User: How can a small protein grip a β-sheet face that mixes greasy side chains with scattered charges and has an exposed strand edge? My target is a nuclear transport factor 2 family protein from an unclassified Streptomyces.

Target: MEEPNRSLIGAFWASYATGNLSALRDDVLAADAVWHMPGRHPLSGTYRGTAAICGFLRELGTHDFRAEVLFAGADDRHVVELHDCTSGDGDLAMTWVLVFRIEHGRIAGIRHYPADAHAADTYFRNR

Starting minibinder: VRVRFRIEVRADELDMDVTGEGEDRDKDRLERGFRELVELLRQVARDESPDGDPSVRAEMEEVDP

Predicted structure:
Amino acid sequence: MEEPNRSLIGAFWASYATGNLSALRDDVLAADAVWHMPGRHPLSGTYRGTAAICGFLRELGTHDFRAEVLFAGADDRHVVELHDCTSGDGDLAMTWVLVFRIEHGRIAGIRHYPADAHAADTYFRNR
Amino acid sequence: VRVRFRIEVRADELDMDVTGEGEDRDKDRLERGFRELVELLRQVARDESPDGDPSVRAEMEEVDP
């Protein structure tokens, strides 16, 4: 159970990195998946369904984040990753935890946990 | 692999070990990420244990190849 869940998250990142939004919609995300980005900034909010999530990811992609996974874990229903992230322009550099919830072999939910919510708010407000 | 960090997270809806490993040259970066991760994982565990008493336990060890 844990290995398929880790492989699914790998497929998610591979699809995101190549801009393959149809693979995300068709193979990776549940149809009713929910993505939650906390904060008080233009990208914050709850994105329900694959169309909304893909729109969010397209907008996020304009920032050219570089991320390295430093820590990871999985159980039957979740994958947790800690990322060391830097925006393409270098104006945001911080750690994020992402918690992926998995149901029926698909990502059903994603929640961000920023190490510095104020820095994230400031960056996205000033894009 | 020279340094391994392991965080045990036990909550109602989430039960896993979260780990990171790296060579000595990455130790400071991993250690910073580890401390931040423990703080954030406590928040995750609370979110995944509405009625429970979650636990987050952390350890670091050196692992010689």
């Amino acid at each position: 159970m844990e290995e398929p869940n880790r492989s699914l998250i790998g497929a998610f990142w591979a699809s995101y990195a190549t801009g393959n939004l149809s693979a995300l919609r068709d193979d990776v995300l549940a149809a009713d998946a929910v993505w939650h980005m906390p904060g008080r900034h233009p990208l914050s909010g709850t994105y329900r369904g694959t169309a909304a999530i893909c729109g969010f990811l397209r907008e996020l992609g304009t920032h050219d984040f570089r991320a390295e996974v430093l820590f990871a874990g999985a159980d039957d229903r979740h994958v947790v990753e800690l990322h060391d992230c830097t925006s393409g322009d270098g104006d945001l550099a911080m750690t994020w935890v992402l918690v992926f919830r998995i149901e029926h072999g698909r990502i059903a939910g994603i929640r961000h946990y920023p190490a510095d919510a104020h820095a994230a708010d400031t960056y996205f407000r000033n894009r | 692999v020279r340094v391994r960090f392991r965080i045990e997270v036990r909550a109602d809806e989430l039960d896993m070990d979260v780990t990171g490993e790296g060579e000595d040259r990455d130790k400071d970066r991993l250690e910073r990420g580890f401390r931040e991760l423990v703080e954030l994982l406590r928040q995750v565990a609370r979110d995944e244990s509405p009625d429970g008493d979650p636990s987050v336990r952390a350890e670091m060890e050196e692992v010689d190849p």

Model: It has to cover the greasy parts while giving charges and backbone groups suitable partners. This binder lays its second strand along the edge and its helix across the face. Every structure and outcome here is a model's prediction, untested by experiment. Each mutant is compared with the template, the best design so far. Residues numbered above 65 belong to the target, as does R6; the others named are the binder's.

User: What do M16E, R29E and E36Y do?

Model: Predicted affinity is much lower. On the strand, M16 lies against the target's G73 to D75, H78 and V80; glutamate pairs with R77 but sits near the like charge of D75. On the helix, R29E forfeits salt bridges to E68 and D84. Y36 gains contacts, yet the binder shifts. Unfavorable charges are a plausible cause.

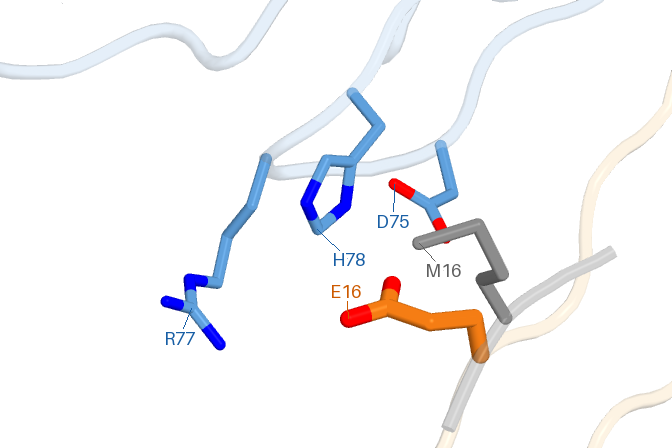
M16E near the target's D75, R77 and H78, with the old binder laid onto the new pose, the old side chain gray, the new one orange and target residues blue. These views use one predicted model apiece and draw its polar contacts as dashes; some don't hold up in repeat predictions, and the text doesn't count them.

User: And M16P, T19Q, G20A and E36L?

Model: These also give much lower predicted affinity, and the model cannot place the binder reliably. Three changes fall in the strand, where T19 pairs with the backbone of A72. Proline lacks an amide hydrogen and suits strands poorly, making it a suspect.

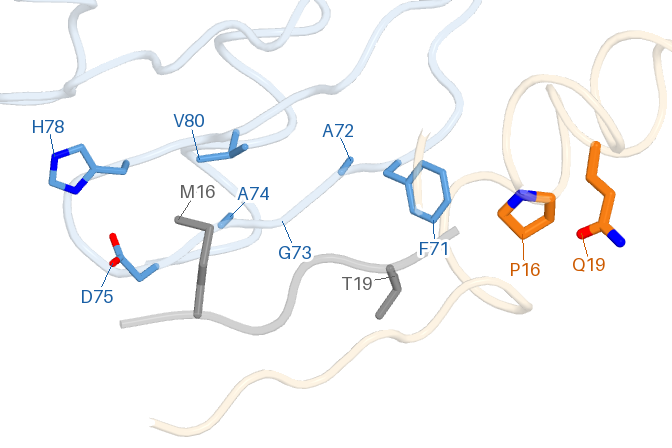
M16P and T19Q laid onto the earlier pose, beside the target's F71 to D75, H78 and V80.

User: What about V18I, T19V, E39D and Q43E?

Model: Predicted affinity is higher, so this becomes the template. I18 still meets F71, A72 and V80, and V19 keeps the backbone pairing. On the helix, E43 stays against Y113, while position 39 has no lasting partner either way. Elsewhere, L37 reaches V97 and E48 reaches H78. Slightly greasier strand residues may help, but no substitution is isolated.

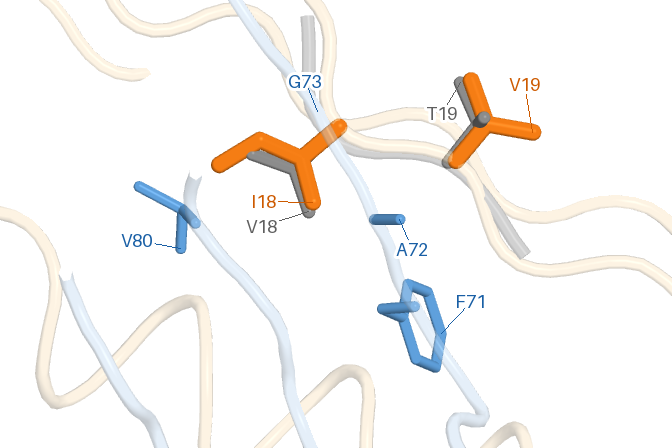
V18I and T19V beside the target's F71, A72, G73 and V80.

User: How do L14Y and G20A fare?

Model: The mutant has lower predicted affinity. Strand position 14 leaves H78 for V99, while A20, like the glycine, only grazes the target. The binder moves, and E13 loses its bonds to R77 and H78, perhaps because the larger ring needs room.

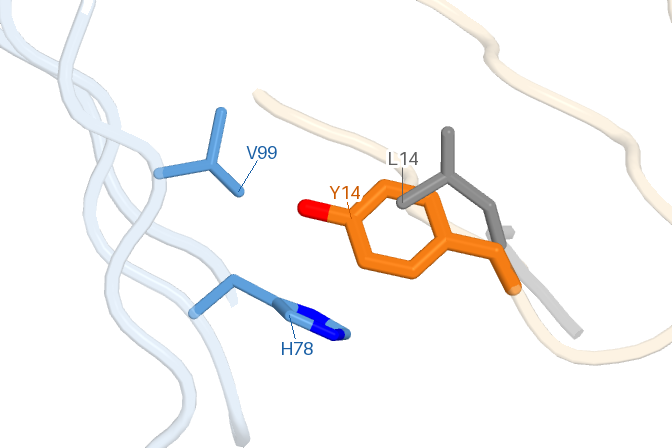
L14Y with the target's H78 and V99, the old binder laid onto the new pose.

User: Suppose we take E13L, L14N and D17I.

Model: Predicted affinity is higher, and all three are carried forward. Loop position 13 gives up its salt bridge to R77, but N14 hydrogen-bonds to H78, where leucine merely rested. Position 17, previously hardly engaged, takes over from D15 in bonding through its backbone to D75. The strand apparently slides along the edge, possibly helped by isoleucine's preference for strands.

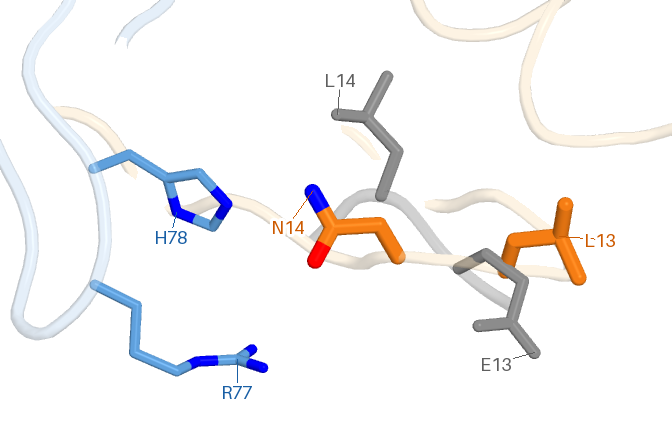
L14N and E13L with the target's R77 and H78, the old binder laid onto the new pose.

User: What happens with I18M, E36Y and E48D?

Model: Predicted affinity is lower. M18 adds H78 and V79 to isoleucine's contacts, and Y36 spreads beyond T95 to L82, V97 and A115. However, shortening helix residue E48 removes its salt bridge to R111. Extra contacts need not make a better interface.

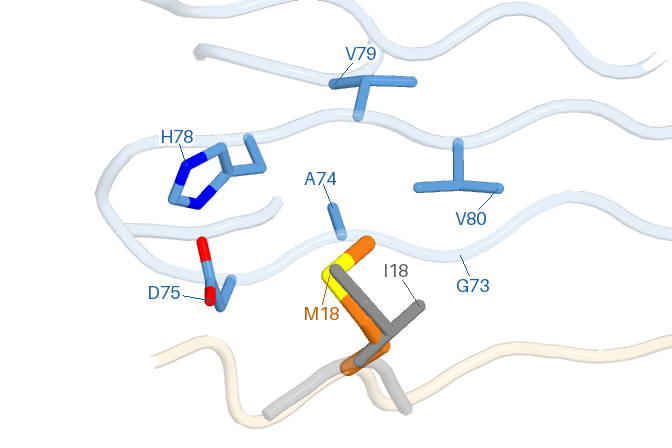
I18M among the target's G73, A74, D75, H78, V79 and V80.

User: And I17F, R29F and D47N?

Model: Together they lower predicted affinity. F17 keeps the backbone bond to D75. F29 still touches L70 but cannot pair with D84, and on the helix, neutral N47 loses aspartate's bonds to R111 and Y113. Those polar losses may add up.

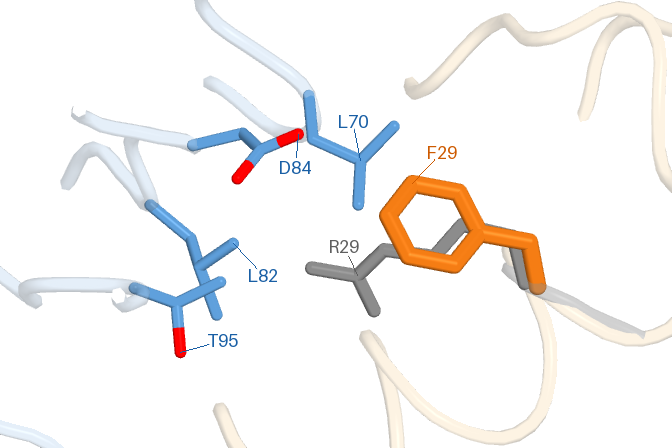
R29F near the target's L70, L82, D84 and T95.

User: What about R29L with E36L?

Model: Predicted affinity is essentially unchanged, and the template stays. L29 keeps L70 without the D84 salt bridge; L36 trades a hydrogen bond to T95 for contact with A115. Either those polar bonds are dispensable or the greasy contacts compensate.

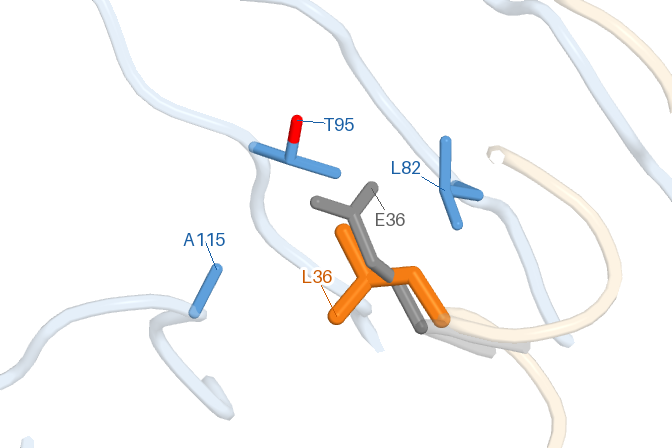
E36L near the target's L82, T95 and A115.

User: And I18R, R29L and E36F?

Model: Predicted affinity is far lower, with no dependable binding geometry. Since R29L was just tolerated, suspicion falls on a charge where I18 nestles against A74 and V80, or a ring beside T95.

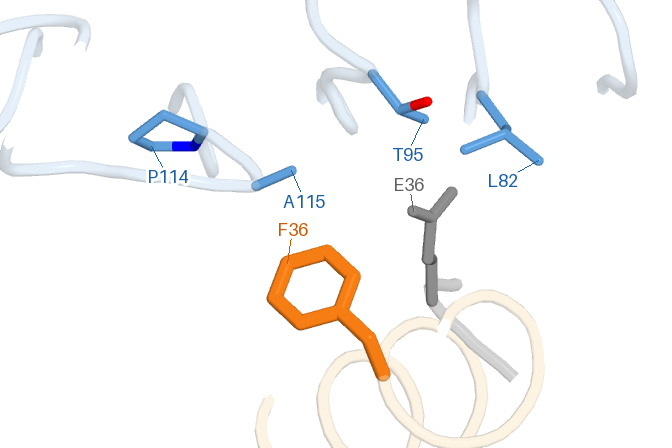
E36F with the target's L82, T95, P114 and A115.

User: What do M16Q, F34V and E36H give?

Model: Much lower predicted affinity. Q16 only brushes H78, where methionine rested, and the helix offers F71 a smaller partner in V34. H36 still bonds to T95 and gains neighbors, but N14, D15 and I17 all lose hydrogen bonds. The strand seems to loosen.

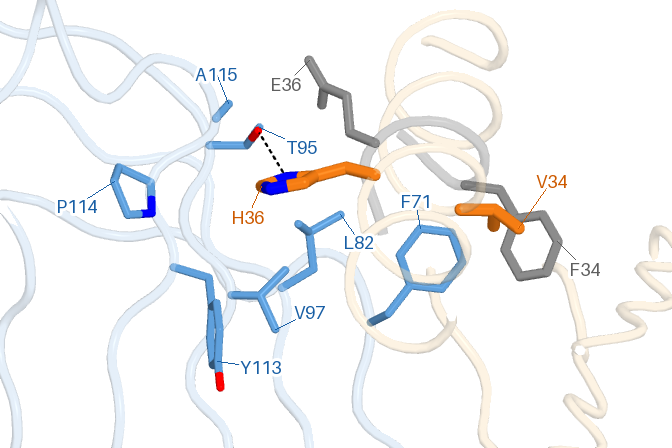
E36H and F34V with the target's F71, L82, T95, V97 and Y113 to A115.

User: How about D15E and E36D?

Model: Predicted affinity is higher, making this the template. D36 keeps the hydrogen bond to T95 with a shorter side chain, while E15 loses the backbone bond to R77 and hardly engages. E48 settles against R111 as D47 loses its salt bridge there. The contacts do not clearly explain the gain.

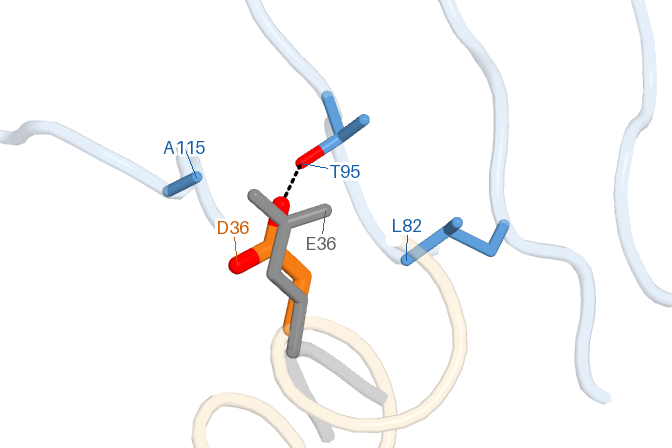
E36D near the target's L82, T95 and A115.

User: What of F5A, V19A, D36E and L40E?

Model: The predicted affinity is far lower. In the first strand, A5 keeps F71 but loses A72. A19 retains its backbone bonds, now to R6 and A74, while E36 misses T95. Helix residue L40 covers V97 and Y113 to A115; glutamate keeps only V97 of these, though it pairs with R111. A salt bridge probably cannot replace that greasy cover.

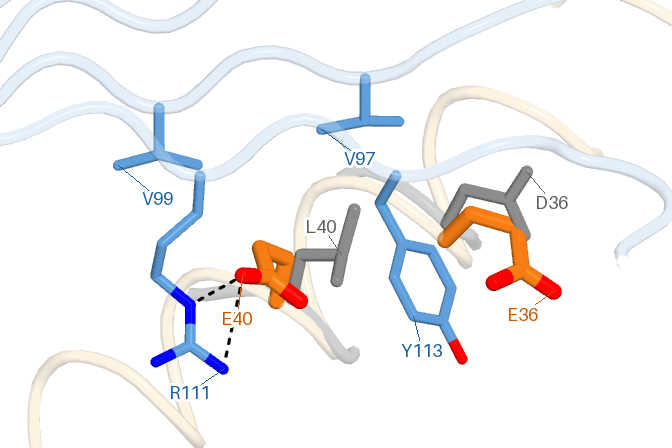
L40E and D36E with the target's V97, V99, R111 and Y113, the old binder laid onto the new pose.

User: And E15D, R29V, V44M and E48Y?

Model: These leave predicted affinity lower. Position 15 stays marginal. On the helix, M44 keeps valine's contacts with V99 and Y113 but not R111. V29 loses the bridges to E68 and D84, and Y48 touches R111 without pairing with its charge. Weaker charge matching may contribute, although D47 regains R111.

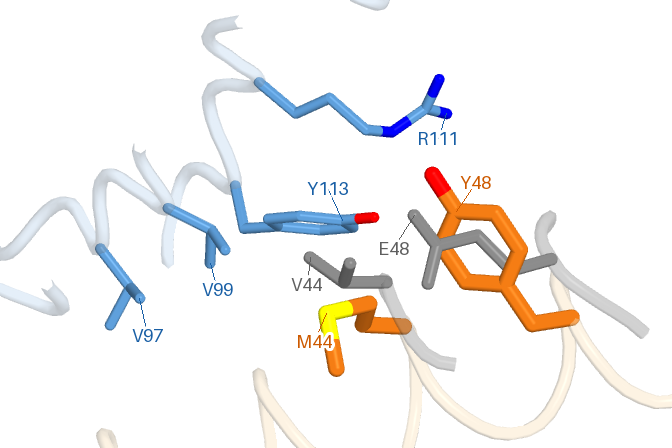
V44M and E48Y with the target's V97, V99, R111 and Y113.

User: What follows from E21Y and L41A?

Model: Predicted affinity is much lower. On the strand, Y21 keeps glutamate's backbone pairing with A72 but loses its salt bridge to the target's R6. On the helix, alanine cannot reach V80 as leucine does. Either loss could matter.

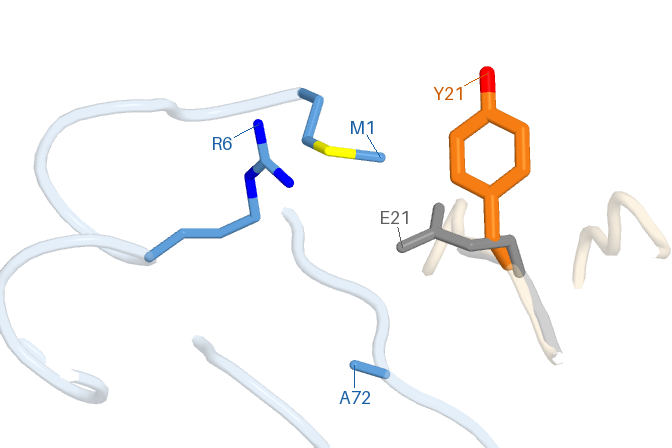
E21Y near the target's M1, R6 and A72.

User: And E15D, E21R, F34R and D47E?

Model: This mutant's predicted affinity is far lower, and its placement is uncertain. In the template's arrangement, R21 would face the positive R6 and R34 would put a charge against F71, both likely unfavorable. The other changes alter the length of acids near R77 and Y113.

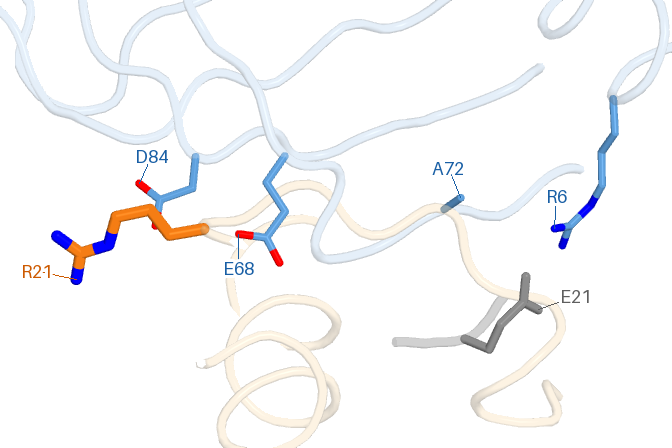
E21R laid onto the earlier pose, with the target's R6, E68, A72 and D84.

User: What about F5W, E21W and L40K?

Model: They bring much lower predicted affinity. W5 adds contact with G73, but W21 has no charge for R6, and K40 loses leucine's hold on P114 and A115. D36 also lets go of T95. Bulk seemingly cannot make up for those losses.

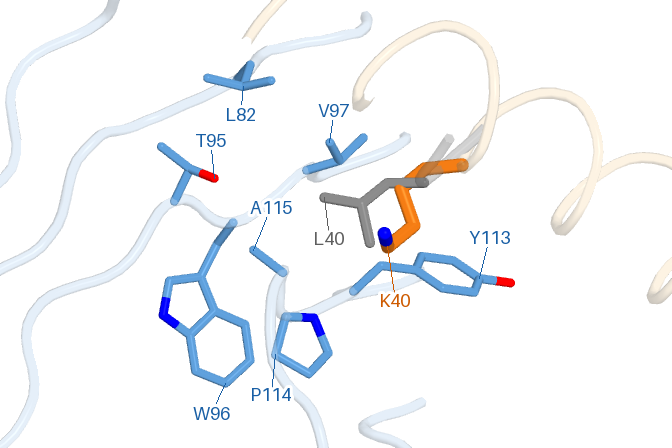
L40K with the target's L82, T95 to V97 and Y113 to A115.

User: How does R29L do with V44G?

Model: Predicted affinity is lower. L29 keeps L70 but gives up the salt bridges. G44 loses V99 and R111 and scarcely meets Y113. R29L was tolerated in an earlier setting, so glycine, which also destabilizes helices, is the likelier cause.

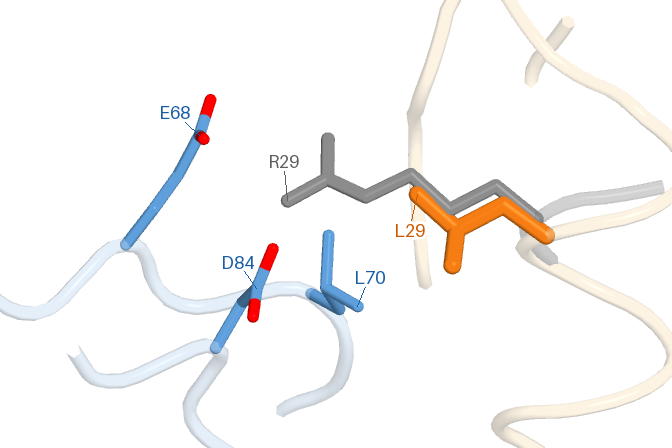
R29L beside the target's E68, L70 and D84.

User: And E15L with D36R?

Model: Predicted affinity is much lower. Position 15 goes from marginal contact to none that lasts, and R36 still hydrogen-bonds to T95. N14 loses H78 and M16 loses V99, but why is unclear from the substituted residues' contacts.

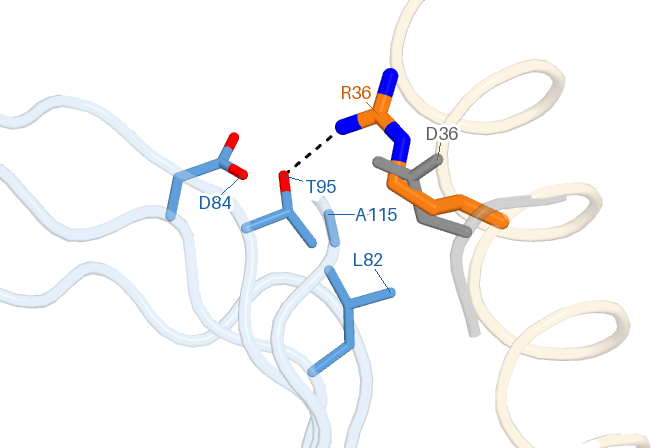
D36R with the target's L82, D84, T95 and A115.

User: What do E21P, F34Q and E48F do?

Model: Predicted affinity is far lower, and the model finds no trustworthy placement. Proline would disrupt backbone pairing with A72 and remove the partner for R6. Q34 offers F71 a polar neighbor, and F48 cannot form a salt bridge with R111. Their shares cannot be separated.

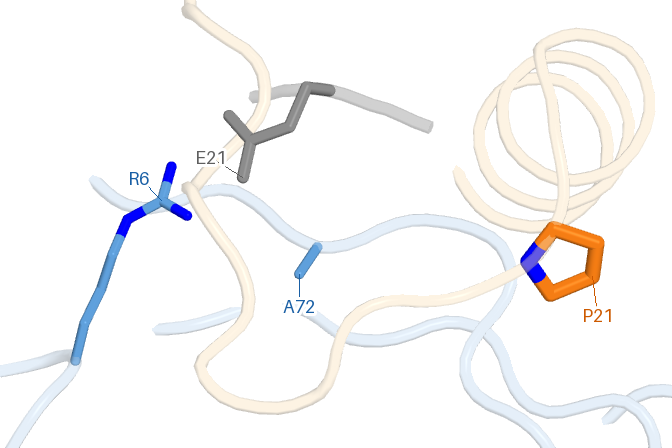
E21P laid onto the earlier pose, with the target's R6 and A72.

User: Which design comes out best overall?

Model: The one carrying E13L, L14N, D15E, D17I, V18I, T19V, E36D, E39D and Q43E. Its predicted affinity is much higher than the starting design's, and its interface is modelled with confidence.

Final sequence: VRVRFRIEVRADLNEMIIVGEGEDRDKDRLERGFRDLVDLLREVARDESPDGDPSVRAEMEEVDP

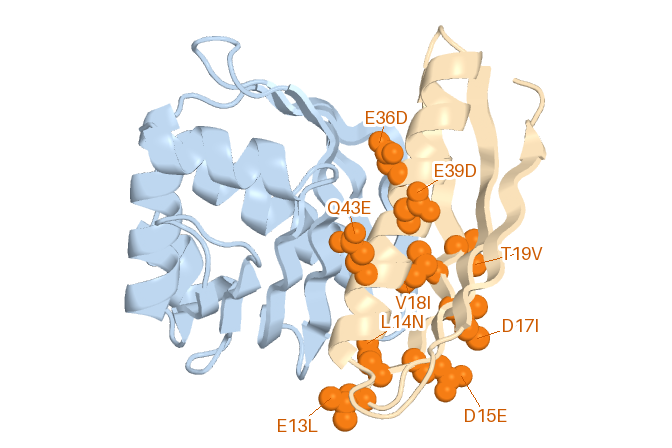
The whole final complex, with the target pale blue, the binder pale orange and side chains that differ from the start as orange spheres.

User: So what does this target want from a binder?

Model: The predictions favor a strand whose backbone at 17, 19 and 21 bonds to the target's D75, A74 and A72, with asparagine at 14 for H78 and greasy residues at 16 and 18. They favor hydrophobic cover across the sheet: F5, L30, F34 and L37 around F71, L41 on V80, and L40 and V44 over V97, V99 and Y113.

Around that core, they favor acids: E21 for the target's R6, D36 for T95, D47 for Y113 and E48 for R111. R29 complements E68 and D84, but appears replaceable in at least one setting.

They disfavor proline in the pairing strand, charges at 16, 18, 34 or 40, rings or arginine at 36, and shrinking 41 or 44. Because the substitutions always come in groups, each of these preferences is an inference.